# Mutating a nanobody against a DUF5615 domain-containing protein

The target is a DUF5615 domain-containing protein: MKAIEMKFLLDENVAKSVAQGLREADFTVFHILDIGLVGATDEKVFAFAREKKLIIITHDKDFSNLIRFPLRKHYGVIILRLSNQTPPNVIFYLRRFLAARKNIKSKLVILSEGGARIIT

The starting nanobody, numbered sequentially rather than by an antibody scheme: QVQLQESGGGLVQAGGSLRLSCAASGTLFSIFKAGWYRQAPGKERELVAGISSGGSTNYADSVKGRFTISRDNAKNTVYLQMNSLKPEDTAVYYCAVGPDNGPDTPDYYLYWGQGTQVTVSS

Co-folded model of the target and the binder:
């Protein structure tokens, strides 16, 4: 069985330069602004990510709602809770977290400078 | 959501021509780049021709001067005119679309057709 390659969907509240930084680390990354989903509800974003088997990266803590966004229904959600939200800092902590992982299917990740809280 | 359906494949003698069509359904076709990929048995899927949302085209070296990609956004359709066909053009041809600013690699094409067989006999 082939290992699942991690592919990402950046929510509109994440800078597009973060997508470029992750692409430079050889990840496949899409951004909401480039796929015609600007202004879509969180439910539409979630459904699209599920259909395309994409990990959601967002600053929006609403994606932590396990009733609206059940763990078994997604390929991973990373909620950014960094105190320094500049794109270089976001890229640094995302790359550090992802370097130790092969996939985060069905996991909700709360990412901060101090580490990651993973809800399974 | 975009669904893609190819047509126009078949068996043709070397030197002949075929025109492939790819009909798209859904509301996103006009904002995406489109491309034709092909895959011969035992080989990786390769880009044959691409066309941006704005109409700029690019071609694999092996098909330049013989193949022409075009699009009709009013009809949600992309075409591949294939002239002077050679046996090495034999493959399954796939239509695909994806975001304009992504690399021209298969991973950045979000939607794919089912494929149409092109067979060029010598």
């Amino acid at each position: 069985m082939k290992a699942i390659e991690m592919k990402f969907l950046l929510d509109e509240n994440v800078a597009k330069s973060v997508a470029q930084g992750l692409r430079e680390a050889d990840f496949t990354v899409f951004h909401i602004l480039d796929i015609g989903l600007v202004g879509a509800t969180d439910e539409k974003v979630f459904a699209f990510a599920r259909e395309k088997k994409l990990i959601i990266i967002t600053h929006d803590k609403d994606f932590s709602n396990l009733i609206r966004f059940p763990l078994r229904k997604h390929y991973g959600v990373i909620i950014l809770r960094l105190s320094n939200q500049t794109p270089p800092n976001v890229i640094f902590y995302l790359r550090r977290f992802l370097a130790a992982r092969k996939n985060i299917k069905s996991k909700l990740v709360i990412l901060s400078e101090g580490g990651a809280r993973i809800i399974t | 959501q975009v669904q893609l359906q190819e047509s126009g494949g078949g068996l043709v003698q070397a030197g002949g021509s075929l025109r492939l069509s790819c009909a798209a359904s859904g509301t996103l076709f006009s904002i995406f780049k489109a491309g034709w990929y092909r895959q011969a048995p035992g080989k990786e899927r390769e880009l044959v021709a691409g066309i941006s949302s704005g109409g700029s085209t690019n071609y694999a070296d092996s098909v330049k001067g013989r193949f022409t990609i075009s699009r009709d956004n009013a009809k949600n359709t992309v075409y591949l005119q294939m002239n002077s066909l050679k046996p090495e053009d034999t493959a399954v041809y796939y239509c695909a679309v994806g975001p304009d600013n992504g690399p021209d690699t298969p991973d950045y094409y979000l939607y794919w057709g089912q494929g149409t067989q092109v067979t060029v006999s010598s």

All structures and mutation effects described here are computed, not measured in experiments.

1. What does L110P do in the nanobody's third binding loop, CDR3? Predicted affinity decreases sharply. L110 rests against target F30 and I35, and its backbone hydrogen-bonds to target K52, whereas the variant has no reliable bound structure. Proline restricts the backbone and lacks leucine's reach, so it may disturb both kinds of contact.

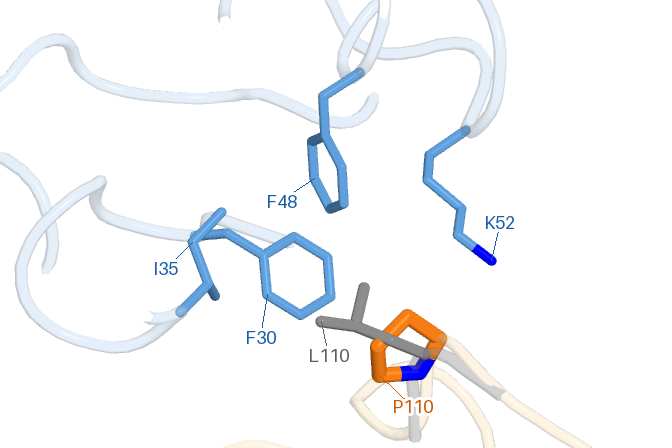
L110P overlaid on the earlier design's pose, with the old side chain in gray, the new one in orange, and target F30, I35, F48 and K52 in blue. These views use one predicted model apiece and draw its polar contacts as dashes; only those that persist from model to model count as bonds in the text.

2. How does Y108S, also in CDR3, fare? It is predicted to be very damaging. Y108 lies against target R23, T28 and F30, and forms hydrogen bonds to R23 and the backbone of target F27 and V29. With serine, the nanobody cannot be placed with confidence. Serine keeps a hydroxyl but is probably too short to reach the same partners.

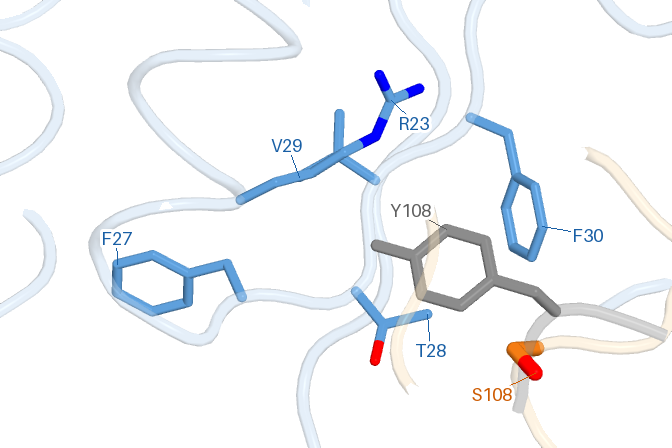
Y108S beside target R23, F27, T28, V29 and F30.

3. What about a larger aromatic side chain, Y108W? Predicted affinity falls steeply, and no convincing complex emerges. Tryptophan offers plenty of ring surface for target R23 and F30, but its different shape and lack of a hydroxyl may prevent it from combining packing and hydrogen bonding as tyrosine does.

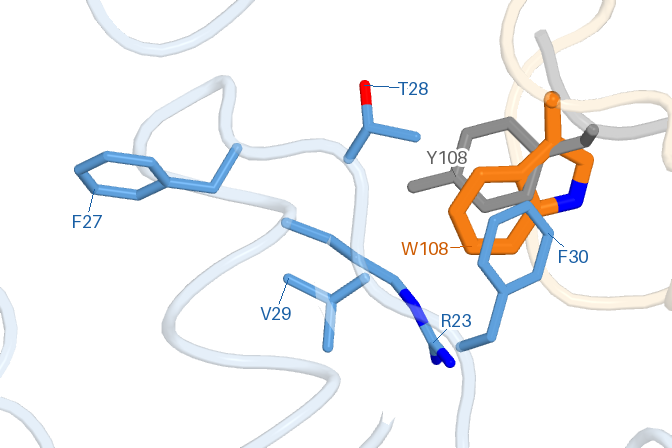
Y108W with target R23, F27, T28, V29 and F30.

4. What happens with the pair Y108F/L110P? There is a large decrease in predicted affinity, and the binding arrangement becomes uncertain. Phenylalanine keeps the ring that meets target F30 but drops the hydroxyl. Because L110P is already very damaging alone, this variant says little about what that hydroxyl is worth.

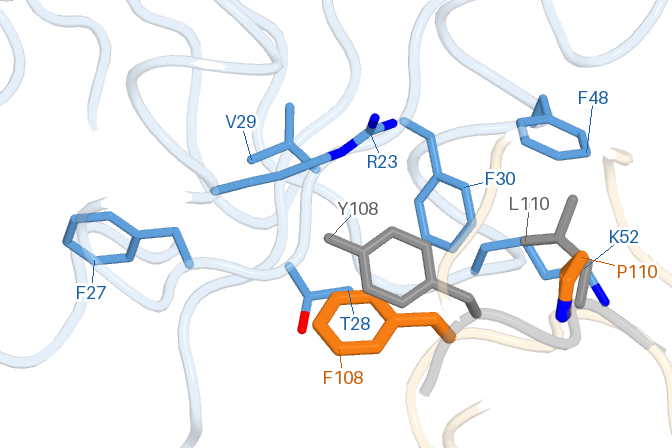
Y108F/L110P overlaid on the earlier pose, with target R23, F27, T28, V29, F30, F48 and K52.

5. How does an amide, Y108N, compare with the tyrosine? It is predicted to be severely damaging, and yields no dependable model of the complex. Asparagine can donate and accept hydrogen bonds, but it is probably too small to cover target T28 and F30 while reaching the backbone of F27 and V29.

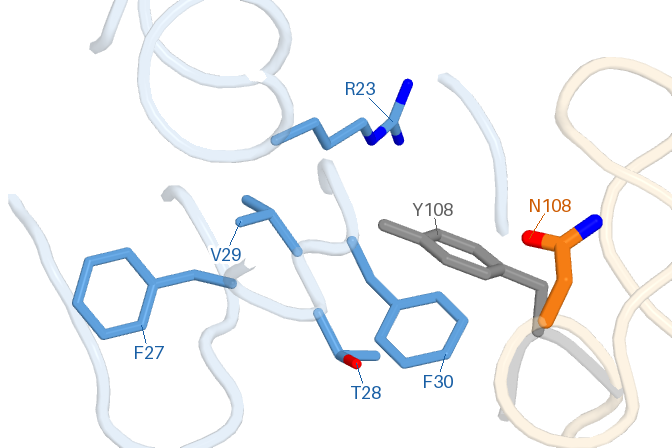
Y108N overlaid on the earlier pose, with target R23, F27, T28, V29 and F30.

6. What do two valines, Y108V/L110V, bring? Predicted affinity drops far below that of the current lead, still the starting design. The original residues both touch target F30, while the variant finds no settled position. Valine is hydrophobic but short, so lost packing is plausible, although the two mutations cannot be judged separately.

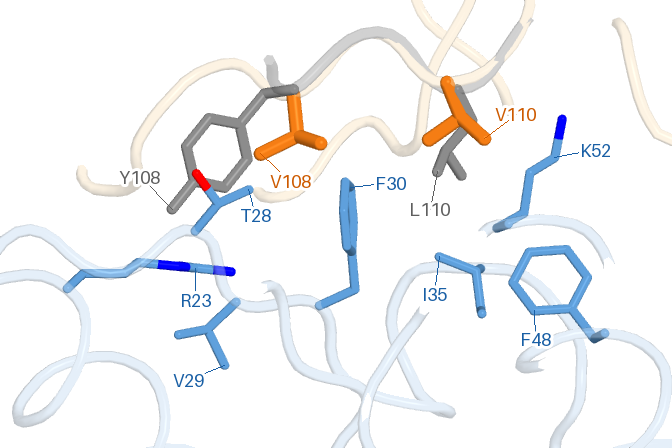
Y108V/L110V overlaid on the earlier pose, with target R23, T28, V29, F30, I35, F48 and K52.

7. What is the effect of P99I, near the start of CDR3? Predicted affinity increases, and this variant becomes the current lead. Proline contacts target F30, D34 and I35. Isoleucine keeps F30 and D34 but not I35, and nanobody N101 loses its hydrogen bond to D34. These losses do not explain the gain. Removing proline may let the loop adopt a more comfortable shape.

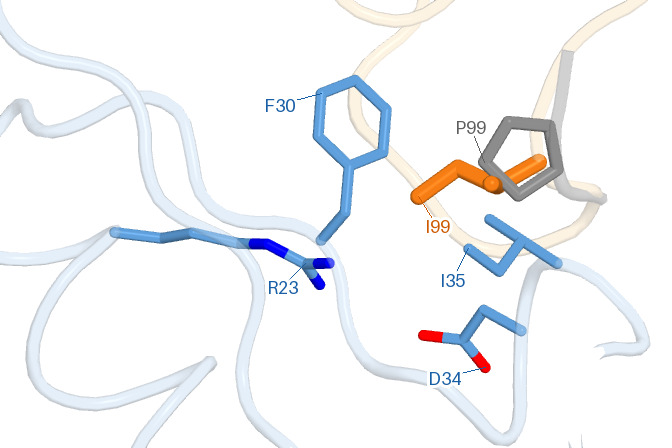
P99I among target R23, F30, D34 and I35.

8. How does the current lead respond to N101Q in CDR3? Its predicted affinity decreases greatly. Both asparagine and the longer glutamine only graze target R23, but elsewhere nanobody L110 loses a contact it makes with target F48 in the current lead. The mutation may therefore act indirectly, by shifting the loop.

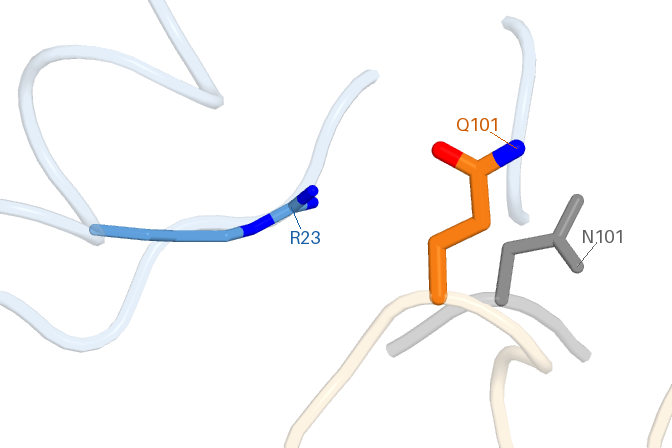
N101Q next to target R23.

9. What does K33R do in the first binding loop, CDR1? It is predicted to be tolerated, leaving affinity about the same, and is not carried forward at this point. Neither lysine nor arginine makes a lasting contact with the target, and both are positively charged, which fits the neutral result.

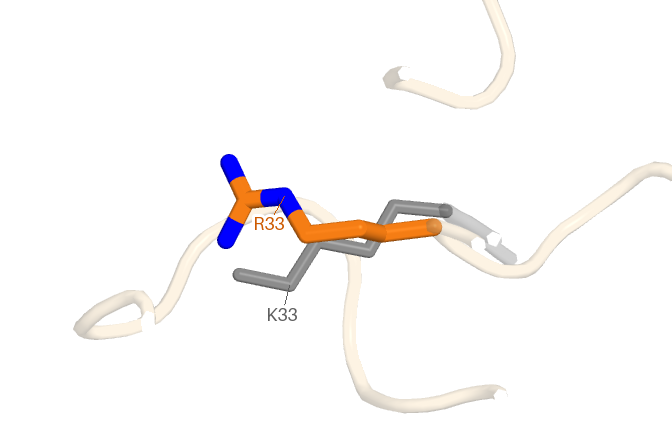
K33R, with no target residue close enough to draw.

10. How does leucine's isomer fare in L110I? The swap is predicted to be highly damaging. In the current lead, L110 nestles against target F30, I35 and F48, with its backbone bonded to target K52. Isoleucine gives no trustworthy complex. It has the same size but branches closer to the backbone, suggesting that shape matters here as well as hydrophobicity.

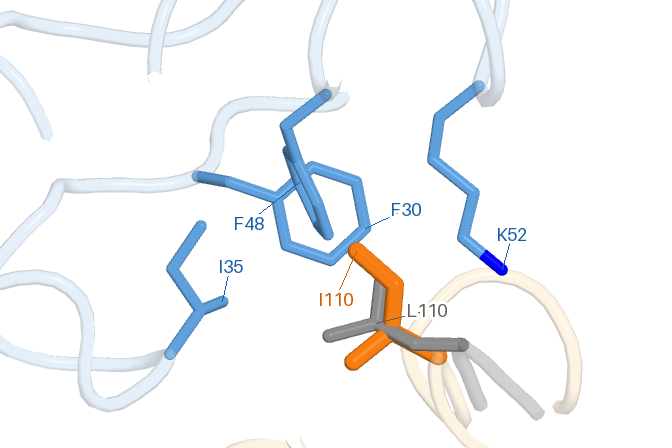
L110I with target F30, I35, F48 and K52.

11. What follows from adding two positive charges to CDR3 with Y108K/Y111R? Predicted affinity decreases substantially, and the nanobody's placement becomes unreliable. Y108 normally lies against target R23, and Y111 against target K52. Each mutation thus replaces an aromatic ring with a positive group beside another positive group. Repulsion is plausible, but neither mutation is tested alone.

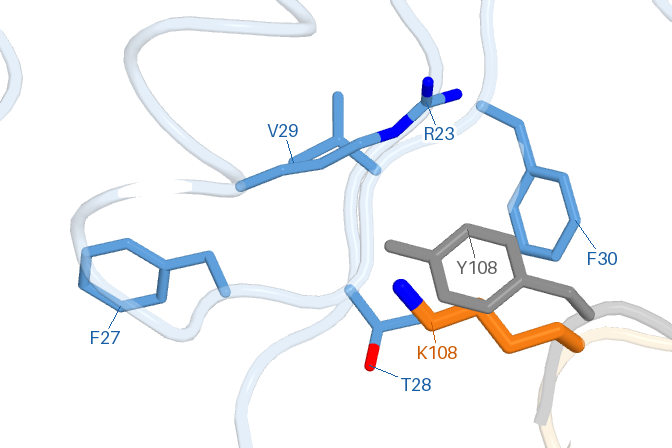
Y108K overlaid on the earlier pose, with target R23, F27, T28, V29 and F30.

12. What about I31P/Y108F, which spans CDR1 and CDR3? Together they are predicted to be very damaging, with no clear binding mode. I31 only brushes target D34, I35 and G36, but proline could reshape its loop. Phenylalanine, meanwhile, has no hydroxyl to offer the backbone of target F27 and V29. Either mutation, or both, could be responsible.

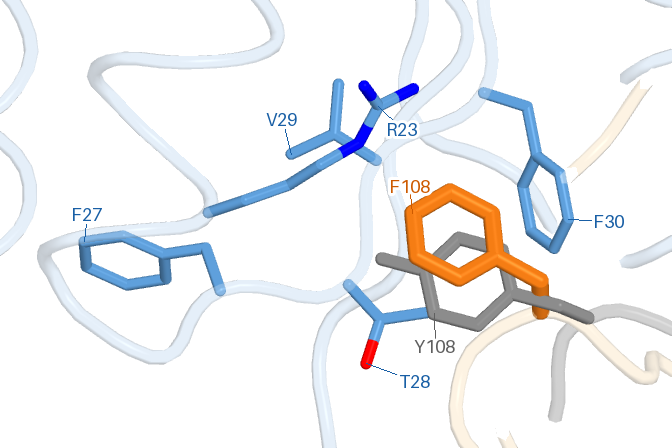
Y108F beside target R23, F27, T28, V29 and F30.

13. What does a larger ring do in Y111W? Predicted affinity increases, so Y111W joins P99I in the current lead. Tryptophan leans on target K52 just as tyrosine does, and nanobody P103 gains a contact with target R23. A broader aromatic face may better suit lysine's long, positively tipped side chain, though the new P103 contact could also contribute.

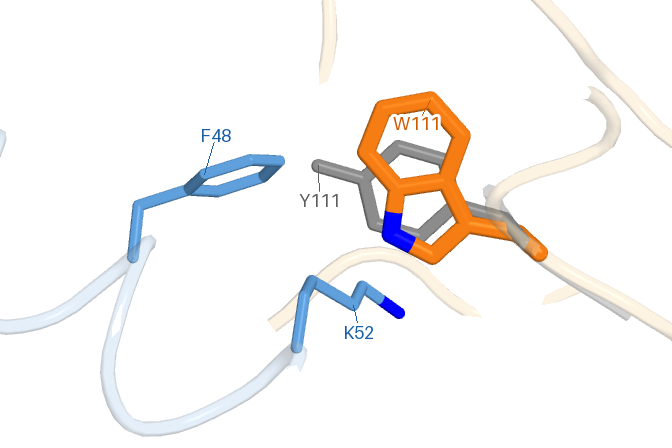
Y111W near target F48 and K52.

14. How does I31Y/I99S turn out? Predicted affinity falls a long way. Y31 packs against target G36, which I31 only skims, and nanobody W111 picks up target F48. However, S99 keeps target F30 but loses D34, and nanobody P103 no longer packs against target R23. The losses may outweigh the gains, though the pair does not reveal which mutation is at fault.

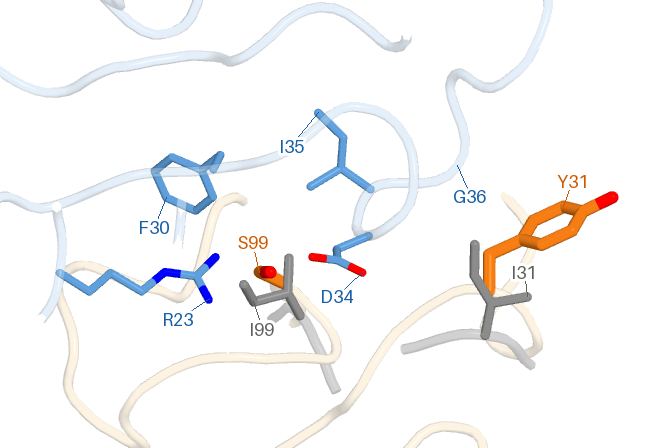
I31Y/I99S with target R23, F30, D34, I35 and G36.

15. What is the result of an aliphatic replacement, Y108L? It is predicted to be strongly damaging, and no well-defined complex results. Leucine is hydrophobic, but it has neither a flat ring to lay against target R23, T28 and F30 nor a side chain able to hydrogen-bond. The site appears to favor having both.

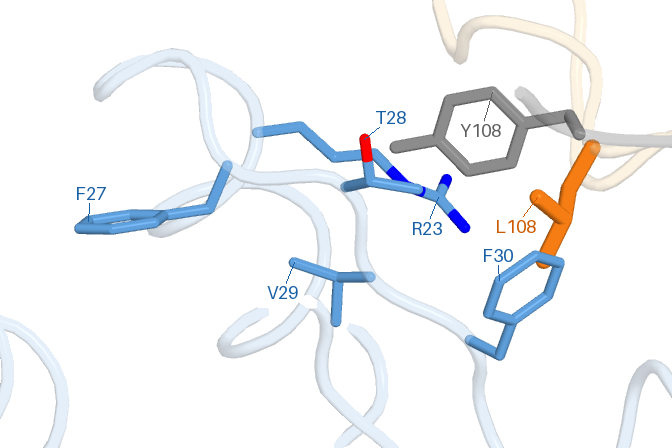
Y108L overlaid on the earlier pose, with target R23, F27, T28, V29 and F30.

16. What happens with K33R/D100N, in CDR1 and CDR3? The pair is predicted to be advantageous, and both mutations enter the current lead. Neither position contacts the target consistently, before or after, but nanobody L110 gains packing against target K52. Since K33R alone is neutral in an earlier lead, removing the charge of D100 may be what adjusts the loop. D100N is never tested alone, however, so a joint effect remains possible.

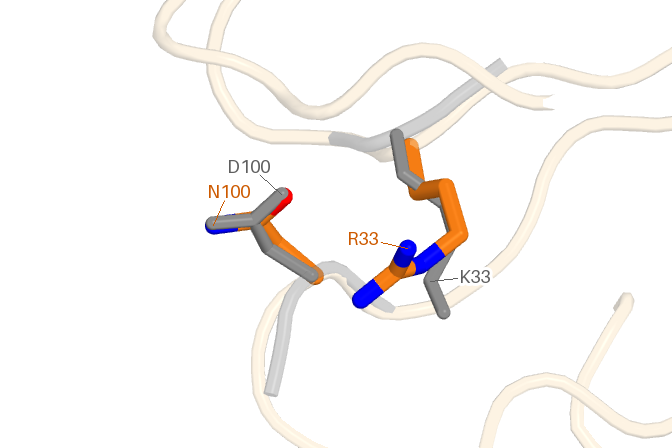
K33R/D100N, with no target residue near enough to show.

17. How does G102D in CDR3 affect the design? Predicted affinity decreases markedly, and the current lead stays. G102 makes only glancing contact with target R23, and although aspartate might pair with that arginine, the variant has no reliable bound position. Glycine may allow a backbone turn or a close approach that aspartate cannot.

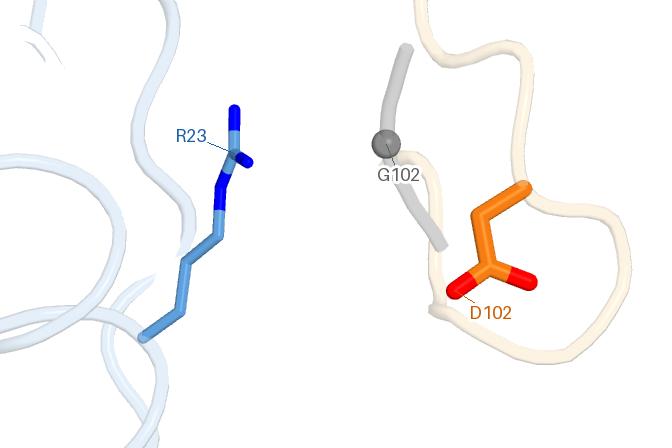
G102D overlaid on the earlier pose, with target R23.

The best design overall is K33R/P99I/D100N/Y111W, with a confidently modelled interface and a large increase in predicted affinity over the start. Its sequence is: QVQLQESGGGLVQAGGSLRLSCAASGTLFSIFRAGWYRQAPGKERELVAGISSGGSTNYADSVKGRFTISRDNAKNTVYLQMNSLKPEDTAVYYCAVGINNGPDTPDYYLWWGQGTQVTVSS

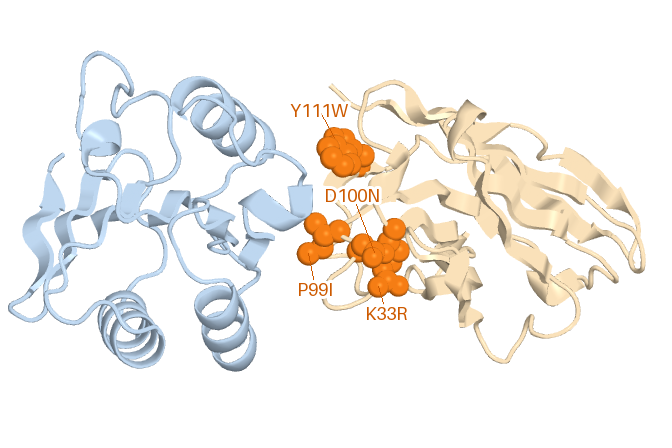
The whole final complex, with the target in pale blue, the nanobody in pale orange, and the side chains that differ from the start as orange spheres.

Against this target, the predictions favor a CDR3 that gathers I99, Y108 and L110 around target F30. Nanobody position 108 calls for tyrosine, which combines ring packing with hydrogen bonds to target R23 and the backbone of F27 and V29. Position 110 calls for leucine, fitted against target F30, F48 and K52, with a backbone hydrogen bond to K52. Isoleucine is preferred over proline at 99, and tryptophan over tyrosine at 111, beside target K52.

Around this core, nanobody F32 touches target I35 and nanobody P103 touches target R23. Nanobody D107 forms a salt bridge with target K7, despite lying near the like-charged target E5. None of these three positions is varied, so their preferences are unknown. The nanobody pair R33 and N100 is favored even without steady target contact.

The predictions argue against replacing nanobody Y108 or L110, even with similar residues, and against the paired positive charges tried opposite target R23 and K52. They also disfavor N101Q and G102D, at positions that hardly meet the target but may help hold the loop in shape.